# Minibinder interface review: an Austwickia barstar domain protein

The target is a barstar (barnase inhibitor) domain-containing protein from Austwickia.

Target sequence: MTTPPAVSEVVPGVTGRGVILTDHPGRPEITEALASAGYLVCELDGTDVVQREQALPALAAALRLPGAADHNLDALLDALRDLPDLWPGRNGVVLLWRAAERFIGGDPQTWEQVRQILTLACLELAPNEFAFETVAFVEGYDLAPLLLDVPHDKGPVL

Starting minibinder: SIYFSKKDRILAYLIIFMQLVSDEELDELKEKSLEEVKKTEDEEIAEKIFEKFVKEVKEYYKKKQ

Here is the predicted structure of the unmutated complex.
């Protein structure tokens, strides 16, 4: 089977599926591991992505999505359903979203909509043996002290 | 142009922590804390709400043991 393993199976210390939040400091190490596992790695620099008007174009550019995905949430989902056709030599795509806290805090309502779309795309593509996941990196805060003695879906880096 | 305030950063961290902690019994606490942070313009109040939420989650799991 050529479908890559789930991101949580490839990257140590990360749990969850679909959209994974992490403060993992080794982003180049993560990129190399995911590429070696068979993912096409698409990177989104979230430094200047704070609201919907930046986020949708950035997503479309990072994933090379056609159509109205750069301004329309329904079009974003439709384009994500077509990822296997956009990348016919691939069985998986992973989106690496750096500085994601900027969008999460800047436009939390749209973040929730986008997170649900990314999760739904992950779930809808899985039966077609196509892996699609997102790793959202949180910068500027150490999650480890918050999660001490708290069961959680994913851990900080260890 | 659009900027990213300290209150927005605190709101982001609250949301991130909530998404990492998935126990359904915490859903009402999550909803209340999120609305409280969204309603305030005061960074110190937002930070206190965040810290209180973290403390309550930790006490919930300590009690559950």
């Amino acid at each position: 089977m050529t479908t890559p393993p789930a991101v949580s199976e490839v990257v140590p210390g990360v749990t969850g599926r679909g959209v994974i939040l992490t403060d993992h400091p080794g982003r180049p190490e993560i990129t190399e591991a995911l590429a070696s596992a068979g993912y096409l790695v698409c990177e989104l620099d979230g430094t200047d992505v704070v609201q919907r008007e930046q986020a949708l174009p950035a997503l479309a550019a990072a994933l090379r999505l056609p159509g109205a995905a750069d301004h329309n949430l329904d079009a974003l989902l439709d384009a994500l359903r077509d990822l296997p056709d956009l990348w016919p030599g691939r069985n998986g795509v992973v989106l690496l979203w750096r500085a994601a806290e900027r969008f999460i805090g800047g436009d939390p309502q749209t973040w929730e909509q986008v997170r649900q779309i990314l999760t739904l795309a992950c779930l809808e593509l899985a039966p077609n043996e196509f892996a699609f996941e997102t790793v959202a990196f949180v910068e500027g805060y150490d999650l480890a002290p918050l999660l001490l003695d708290v069961p959680h879906d994913k851990g900080p880096v260890l | 142009s659009i900027y990213f305030s300290k209150k927005d950063r605190i709101l982001a961290y609250l949301i991130i922590f909530m998404q990492l902690v998935s126990d359904e019994e915490l859903d009402e606490l999550k909803e209340k804390s999120l609305e409280e942070v969204k309603k305030t313009e005061d960074e110190e109040i937002a930070e206190k709400i965040f810290e209180k939420f973290v403390k309550e989650v930790k006490e919930y799991y300590k009690k559950k043991q």

Every structure and every effect on binding described here comes from computation, not experiment.

## The Val150 and Pro108 edges

Y61I, in the binder's third helix, ranked worse than the starting design, the first parent. Like Tyr61, isoleucine lay against the target's Val150 and Pro151, but the binder's nearby Val57 lost Val150, and its Ile16 lost Leu143. The broad ring may have seated the helix better.

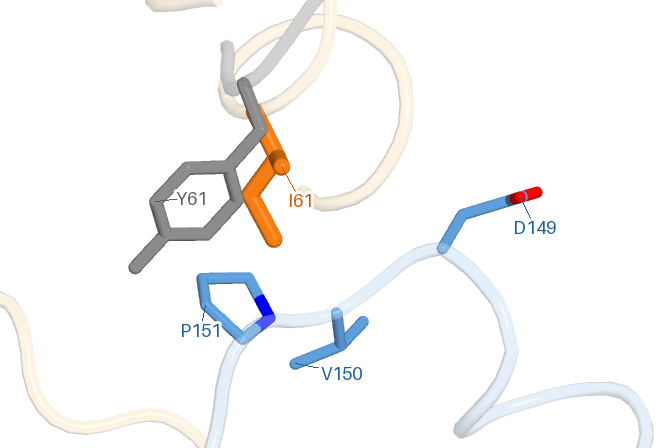
Y61I beside target Asp149, Val150 and Pro151, with the old side chain gray, the new one orange and the target's residues blue. Each close-up shows one of several predicted models, with close polar atoms joined by dashes; a bond that most other predictions lack is treated as absent in the text.

L11Y/S22A was a far poorer predicted binder. In helix 1, Leu11 had only grazed the target's Gly105 and Pro108, whereas tyrosine rested on Pro108. In the loop after that helix, alanine gave up Ser22's hydrogen bond to target Asp153. These modest changes did not explain so large a drop.

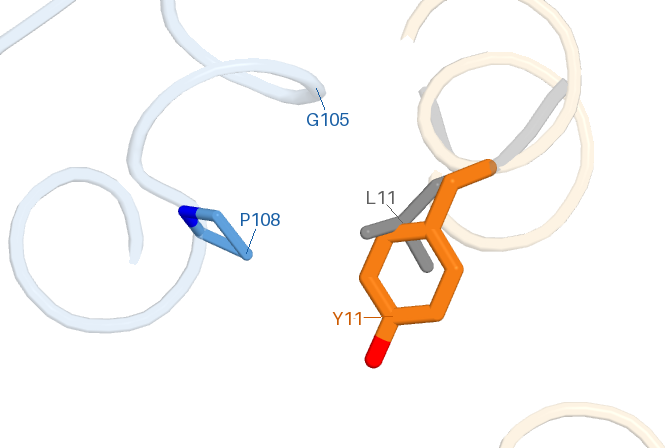
L11Y with target Gly105 and Pro108.

## The hydrophobic face

The predicted effect of Y3W/F4L/L20I/Y61V was strongly negative, and the model could not place the mutant reliably. In the parent, Tyr3 was peripheral, but Phe4 covered target Glu101, Arg102 and Gly105, and Leu20 met Leu147 and Lys154. Shrinking the rings at 4 and 61 while putting β-branched residues into helices may have been too much together.

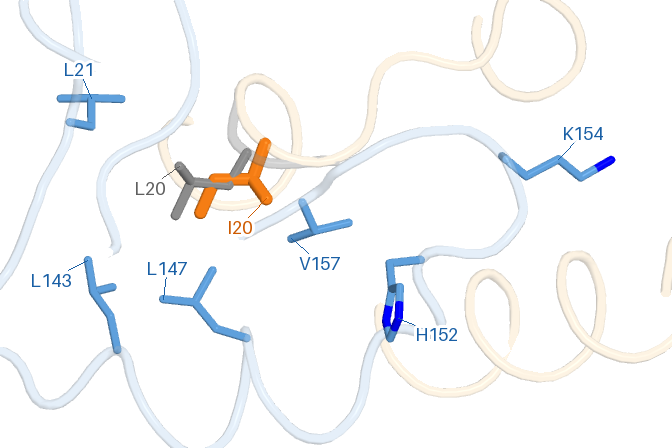
L20I near target Leu21, Leu143, Leu147 and Lys154.

I16M/F17W/F50L/Y61Q also ranked far worse, and the binder shifted. Methionine kept Ile16's contacts with target Leu21 and Val138 but lost Ile104 and Leu143. Phe17 and Phe50 had shared the target's Leu146, yet neither replacement held a steady contact, nor did Gln61. Greasiness alone seemed insufficient here without a matching shape.

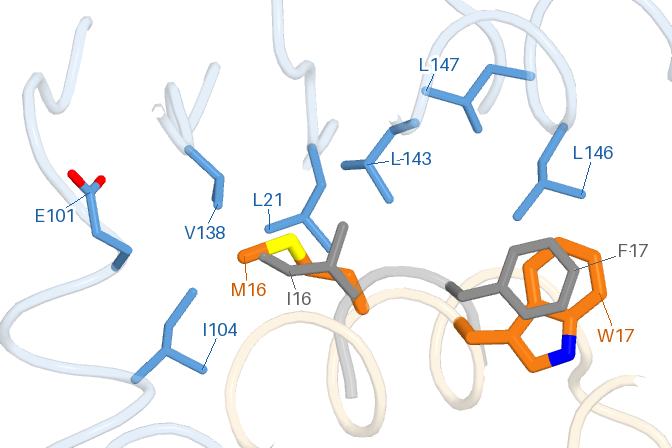
I16M and F17W with target Leu21, Ile104, Val138, Leu143, Leu146 and Leu147.

## Around Trp111 and Arg115

Q19E/S22G/E24K/L34Q was computed to be favorable and became the parent. Late in helix 1, Gln19 had simply leaned on target Leu21. Glutamate kept that contact and added a hydrogen bond to Trp111 and a salt bridge with Arg115, partners well suited to a carboxylate. Gly22 lost the bond to target Asp153, Lys24 stayed clear, and Gln34 just brushed Pro108. The new charge pair was the likeliest source of the gain, though it was not isolated.

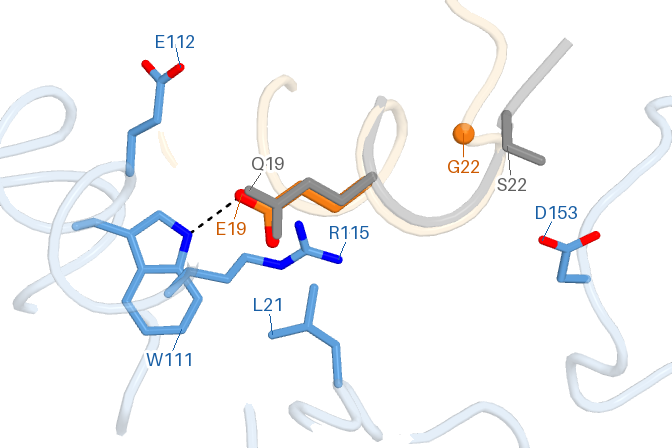
Q19E and S22G with target Leu21, Trp111, Arg115 and Asp153.

By the model, I15V/E19S/D27E/K58N was much less likely to bind, and no dependable pose emerged. Three contacting side chains were shortened: Ile15 had touched target Ile104 and Pro108, Glu19 had reached Arg115, and Lys58 in helix 3 had hydrogen-bonded to the backbone of Pro145 and Leu148. Lost reach was a plausible cause. The binder's Asp27 had made no lasting contact.

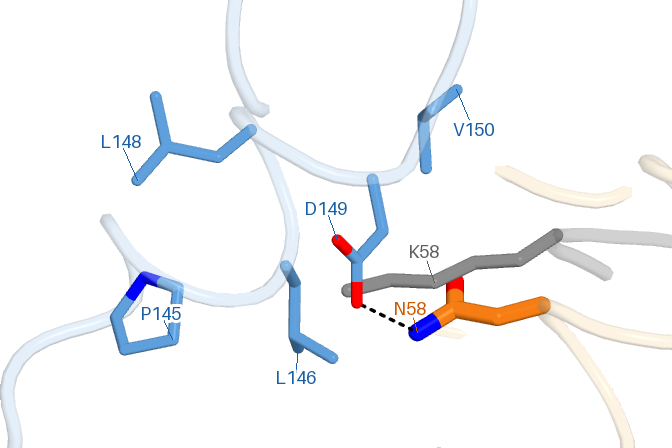
K58N near target Pro145, Leu146, Leu148 and Val150.

## Helix 1 between Gly105 and Tyr141

R9Q/I16A ranked worse. Arg9 had lain along target Tyr141 and hydrogen-bonded to the backbone of that loop, while glutamine held nothing steadily. Ile16 had nestled among the target's Ile104, Val138, Tyr141 and Leu143, of which alanine reached only Val138. Either loss could have accounted for the result.

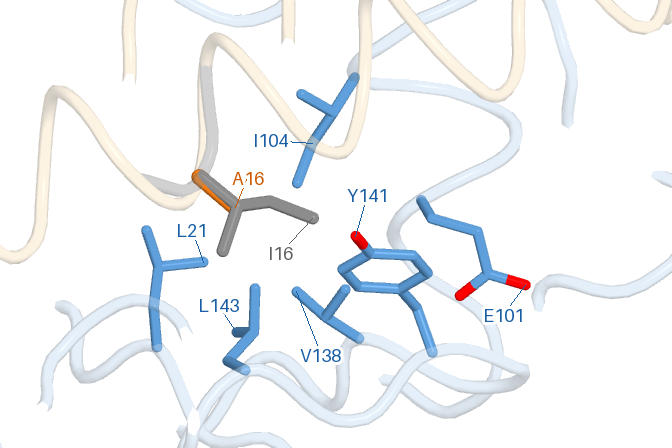
I16A amid target Ile104, Val138, Tyr141 and Leu143.

D8H/F50L was computed to be unfavorable. Histidine extended Asp8's contact with target Gly105 to Gly106, but leucine in helix 3 lost Phe50's hold on Leu146. That loss, seen in the earlier Leu50 mutant too, was the more obvious suspect.

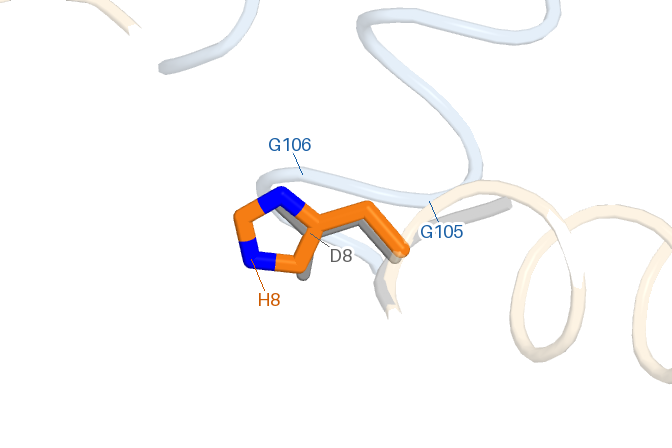
D8H beside target Gly105 and Gly106.

D8Q/Y13G was a better predicted binder and was carried forward. Gln8 spanned target Gly105 and Gly106, as histidine had. Tyr13 had covered the target's Tyr141, Leu143 and Leu146 and bonded to the Asp142 backbone, whereas glycine scarcely met Tyr141. Elsewhere, the binder's Val57 regained Val150. The contacts did not readily explain the improvement, but they showed that a well-connected side chain could be dispensable.

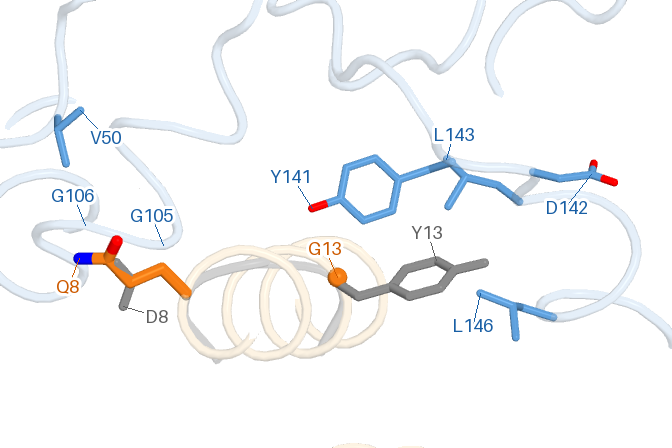
Y13G and D8Q with target Gly105, Gly106, Tyr141, Asp142, Leu143 and Leu146.

## The end of helix 1, and helix 3

For E19L/E43P, the predicted effect was sharply negative, with no trustworthy placement. Leucine could not reproduce Glu19's polar bonds to target Trp111 and Arg115. Glu43 had no steady target contact, but proline lacks the backbone NH that helices rely on and may have disturbed helix 3.

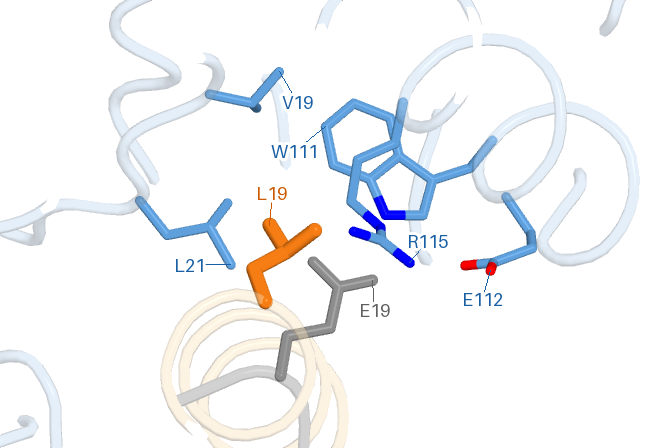
E19L, laid onto the parent's pose, near target Leu21, Trp111, Glu112 and Arg115.

I2V/E19Y/V21R/Y61W ranked far below the parent. Tyr19 touched target Leu21 and Arg115 but formed neither the salt bridge nor the Trp111 bond. Arg21 traded Val21's contact with target Val150 for a glancing one with Lys154, a like charge. Val2 lost target Gln54, Trp61 lost Pro151, and the binder's Arg9 lost its salt bridge with Glu101. With losses so widespread, no single substitution could be blamed.

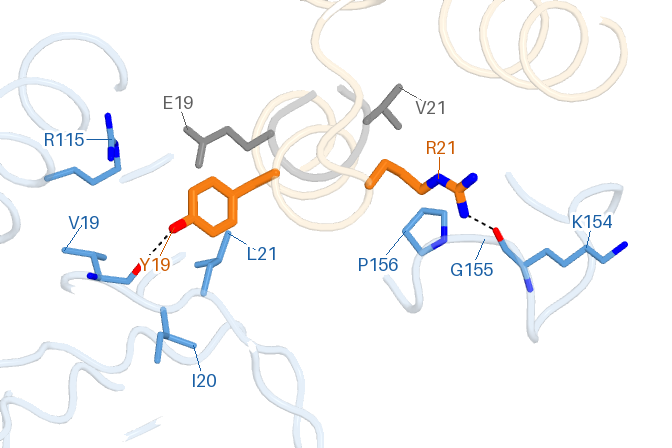
E19Y and V21R near target Leu21, Arg115 and Lys154.

F53A ranked better and became the parent. Neither phenylalanine nor alanine at this helix 3 position made steady contact with the target, although the binder's Leu20 gained a contact with target Leu21. The benefit was presumably indirect, perhaps through how the binder's own helices settled together.

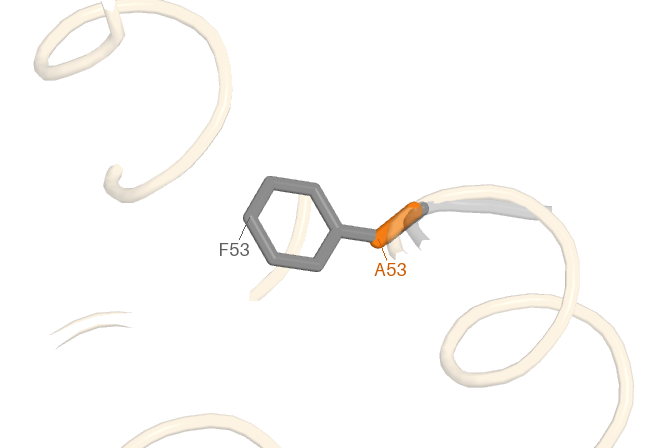
F53A, with no target residue close enough to be drawn.

## Around Glu101 and Leu21

R9Y/E19Q was much less likely to bind, by the model, which found no reliable arrangement. The substitutions removed the charges behind both of the parent's salt bridges, from binder Arg9 to target Glu101 and from binder Glu19 to target Arg115. Together, these may have helped hold helix 1 in register.

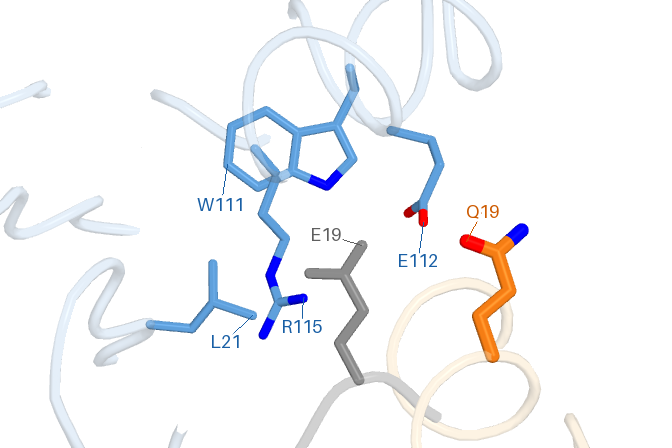
E19Q, laid onto the parent's pose, with target Leu21, Trp111, Glu112 and Arg115.

A12H/F50L was computed to be highly unfavorable and likewise could not be placed with confidence. Ala12 had sat against target Glu101 and Ile104, where an imidazole ring probably lacked room. F50L had not prevented placement in earlier mutants, which pointed toward His12 without proving it responsible.

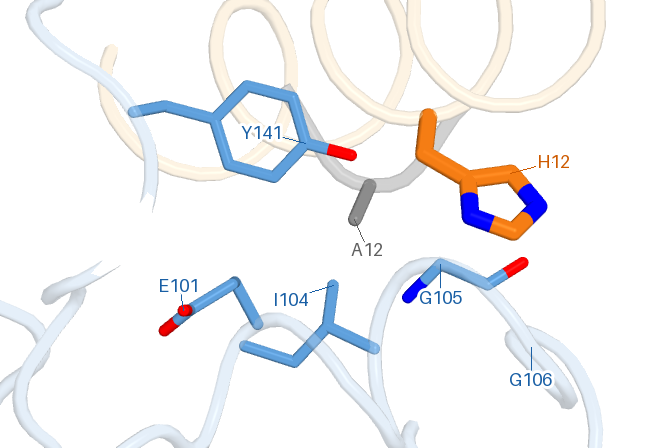
A12H near target Glu101, Ile104 and Gly105.

F4Q/E19Q/L20F/V54Q was a poorer predicted binder. Gln4 bonded to the target's Glu101 backbone but lost Phe4's cover of Gly105, and the binder's Arg9 no longer paired with Glu101. Gln19 hydrogen-bonded to target Arg115 but lacked the salt bridge and the Trp111 bond. Phe20 reached further, to target Leu143, His152 and Pro156, while losing the backbone bond to Asp153. Gln54 stayed on target Leu146, as valine had. The added packing apparently did not offset the losses.

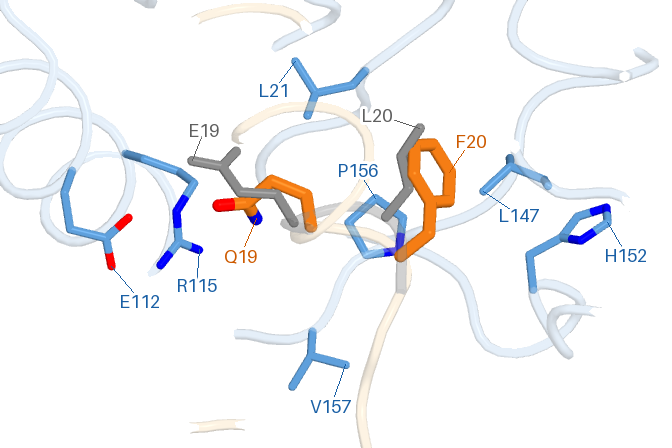
L20F and E19Q with target Leu21, Arg115, Leu147, His152 and Pro156.

I2L/I16V ranked about level with the parent and was not kept. In the N-terminal loop, Leu2 retained target Gln54 but let go of Asp48 and Val50. Val16 held the target's Ile104, Val138 and Leu143 and exchanged Tyr141 for Leu21. Valine thus preserved more of this packing than alanine or methionine had.

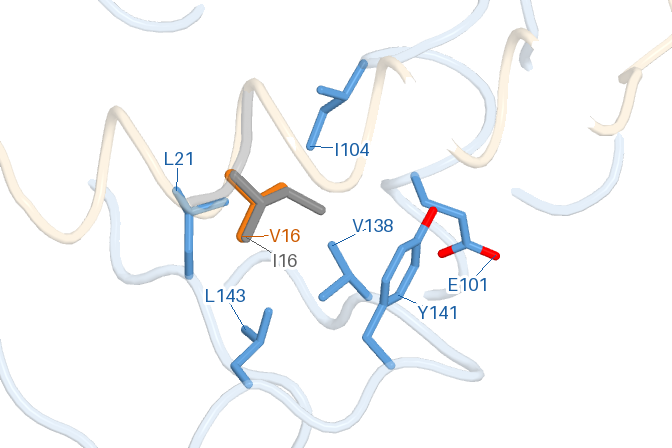
I16V amid target Leu21, Ile104, Val138, Tyr141 and Leu143.

## What this target wants

The best design overall combined Q19E/S22G/E24K/L34Q, D8Q/Y13G and F53A. It ranked far better than the start, and its interface was predicted with confidence.

Final minibinder: SIYFSKKQRILAGLIIFMELVGDKELDELKEKSQEEVKKTEDEEIAEKIFEKAVKEVKEYYKKKQ

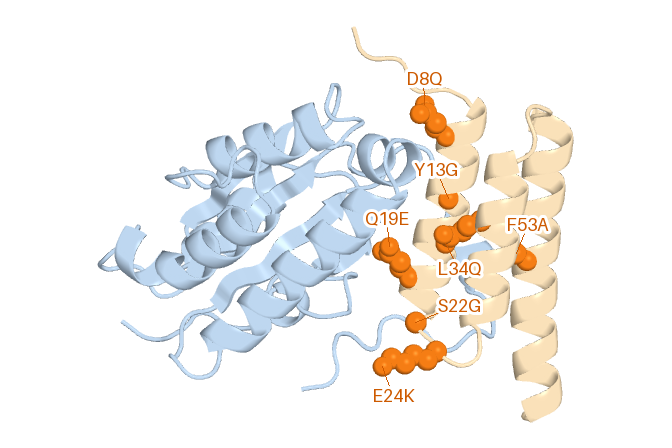
The final complex, with the target pale blue, the binder pale orange and the side chains that differ from the start as orange spheres.

The predictions favor a largely hydrophobic first helix with a charge pair toward each end: binder Arg9 with target Glu101, and binder Glu19 with target Arg115 and neighboring Trp111. Every mutant that replaced Glu19 ranked worse, though each carried other substitutions. Between these anchors, they favor small Ala12 and branched Ile15 against the target's Ile104, and isoleucine or valine at 16 against Val138 and Leu143.

Beyond that, the favored design lays Phe4 over target Arg102 and Gly105, Phe17 and Phe50 on Leu146, and Leu20 on Leu147. Its long Lys58 reaches the target's backbone near Pro145, and its Tyr61 covers Val150 and Pro151. Large side chains appear unnecessary at binder position 13, and alanine is favored over phenylalanine at 53.

The predictions argue against neutralizing the charged anchors, adding bulk at 12, trimming 16 to alanine, shrinking the rings at 4, 50 and 61, or putting proline into helix 3. Of these warnings, only the one at position 61 rests on a substitution tested alone.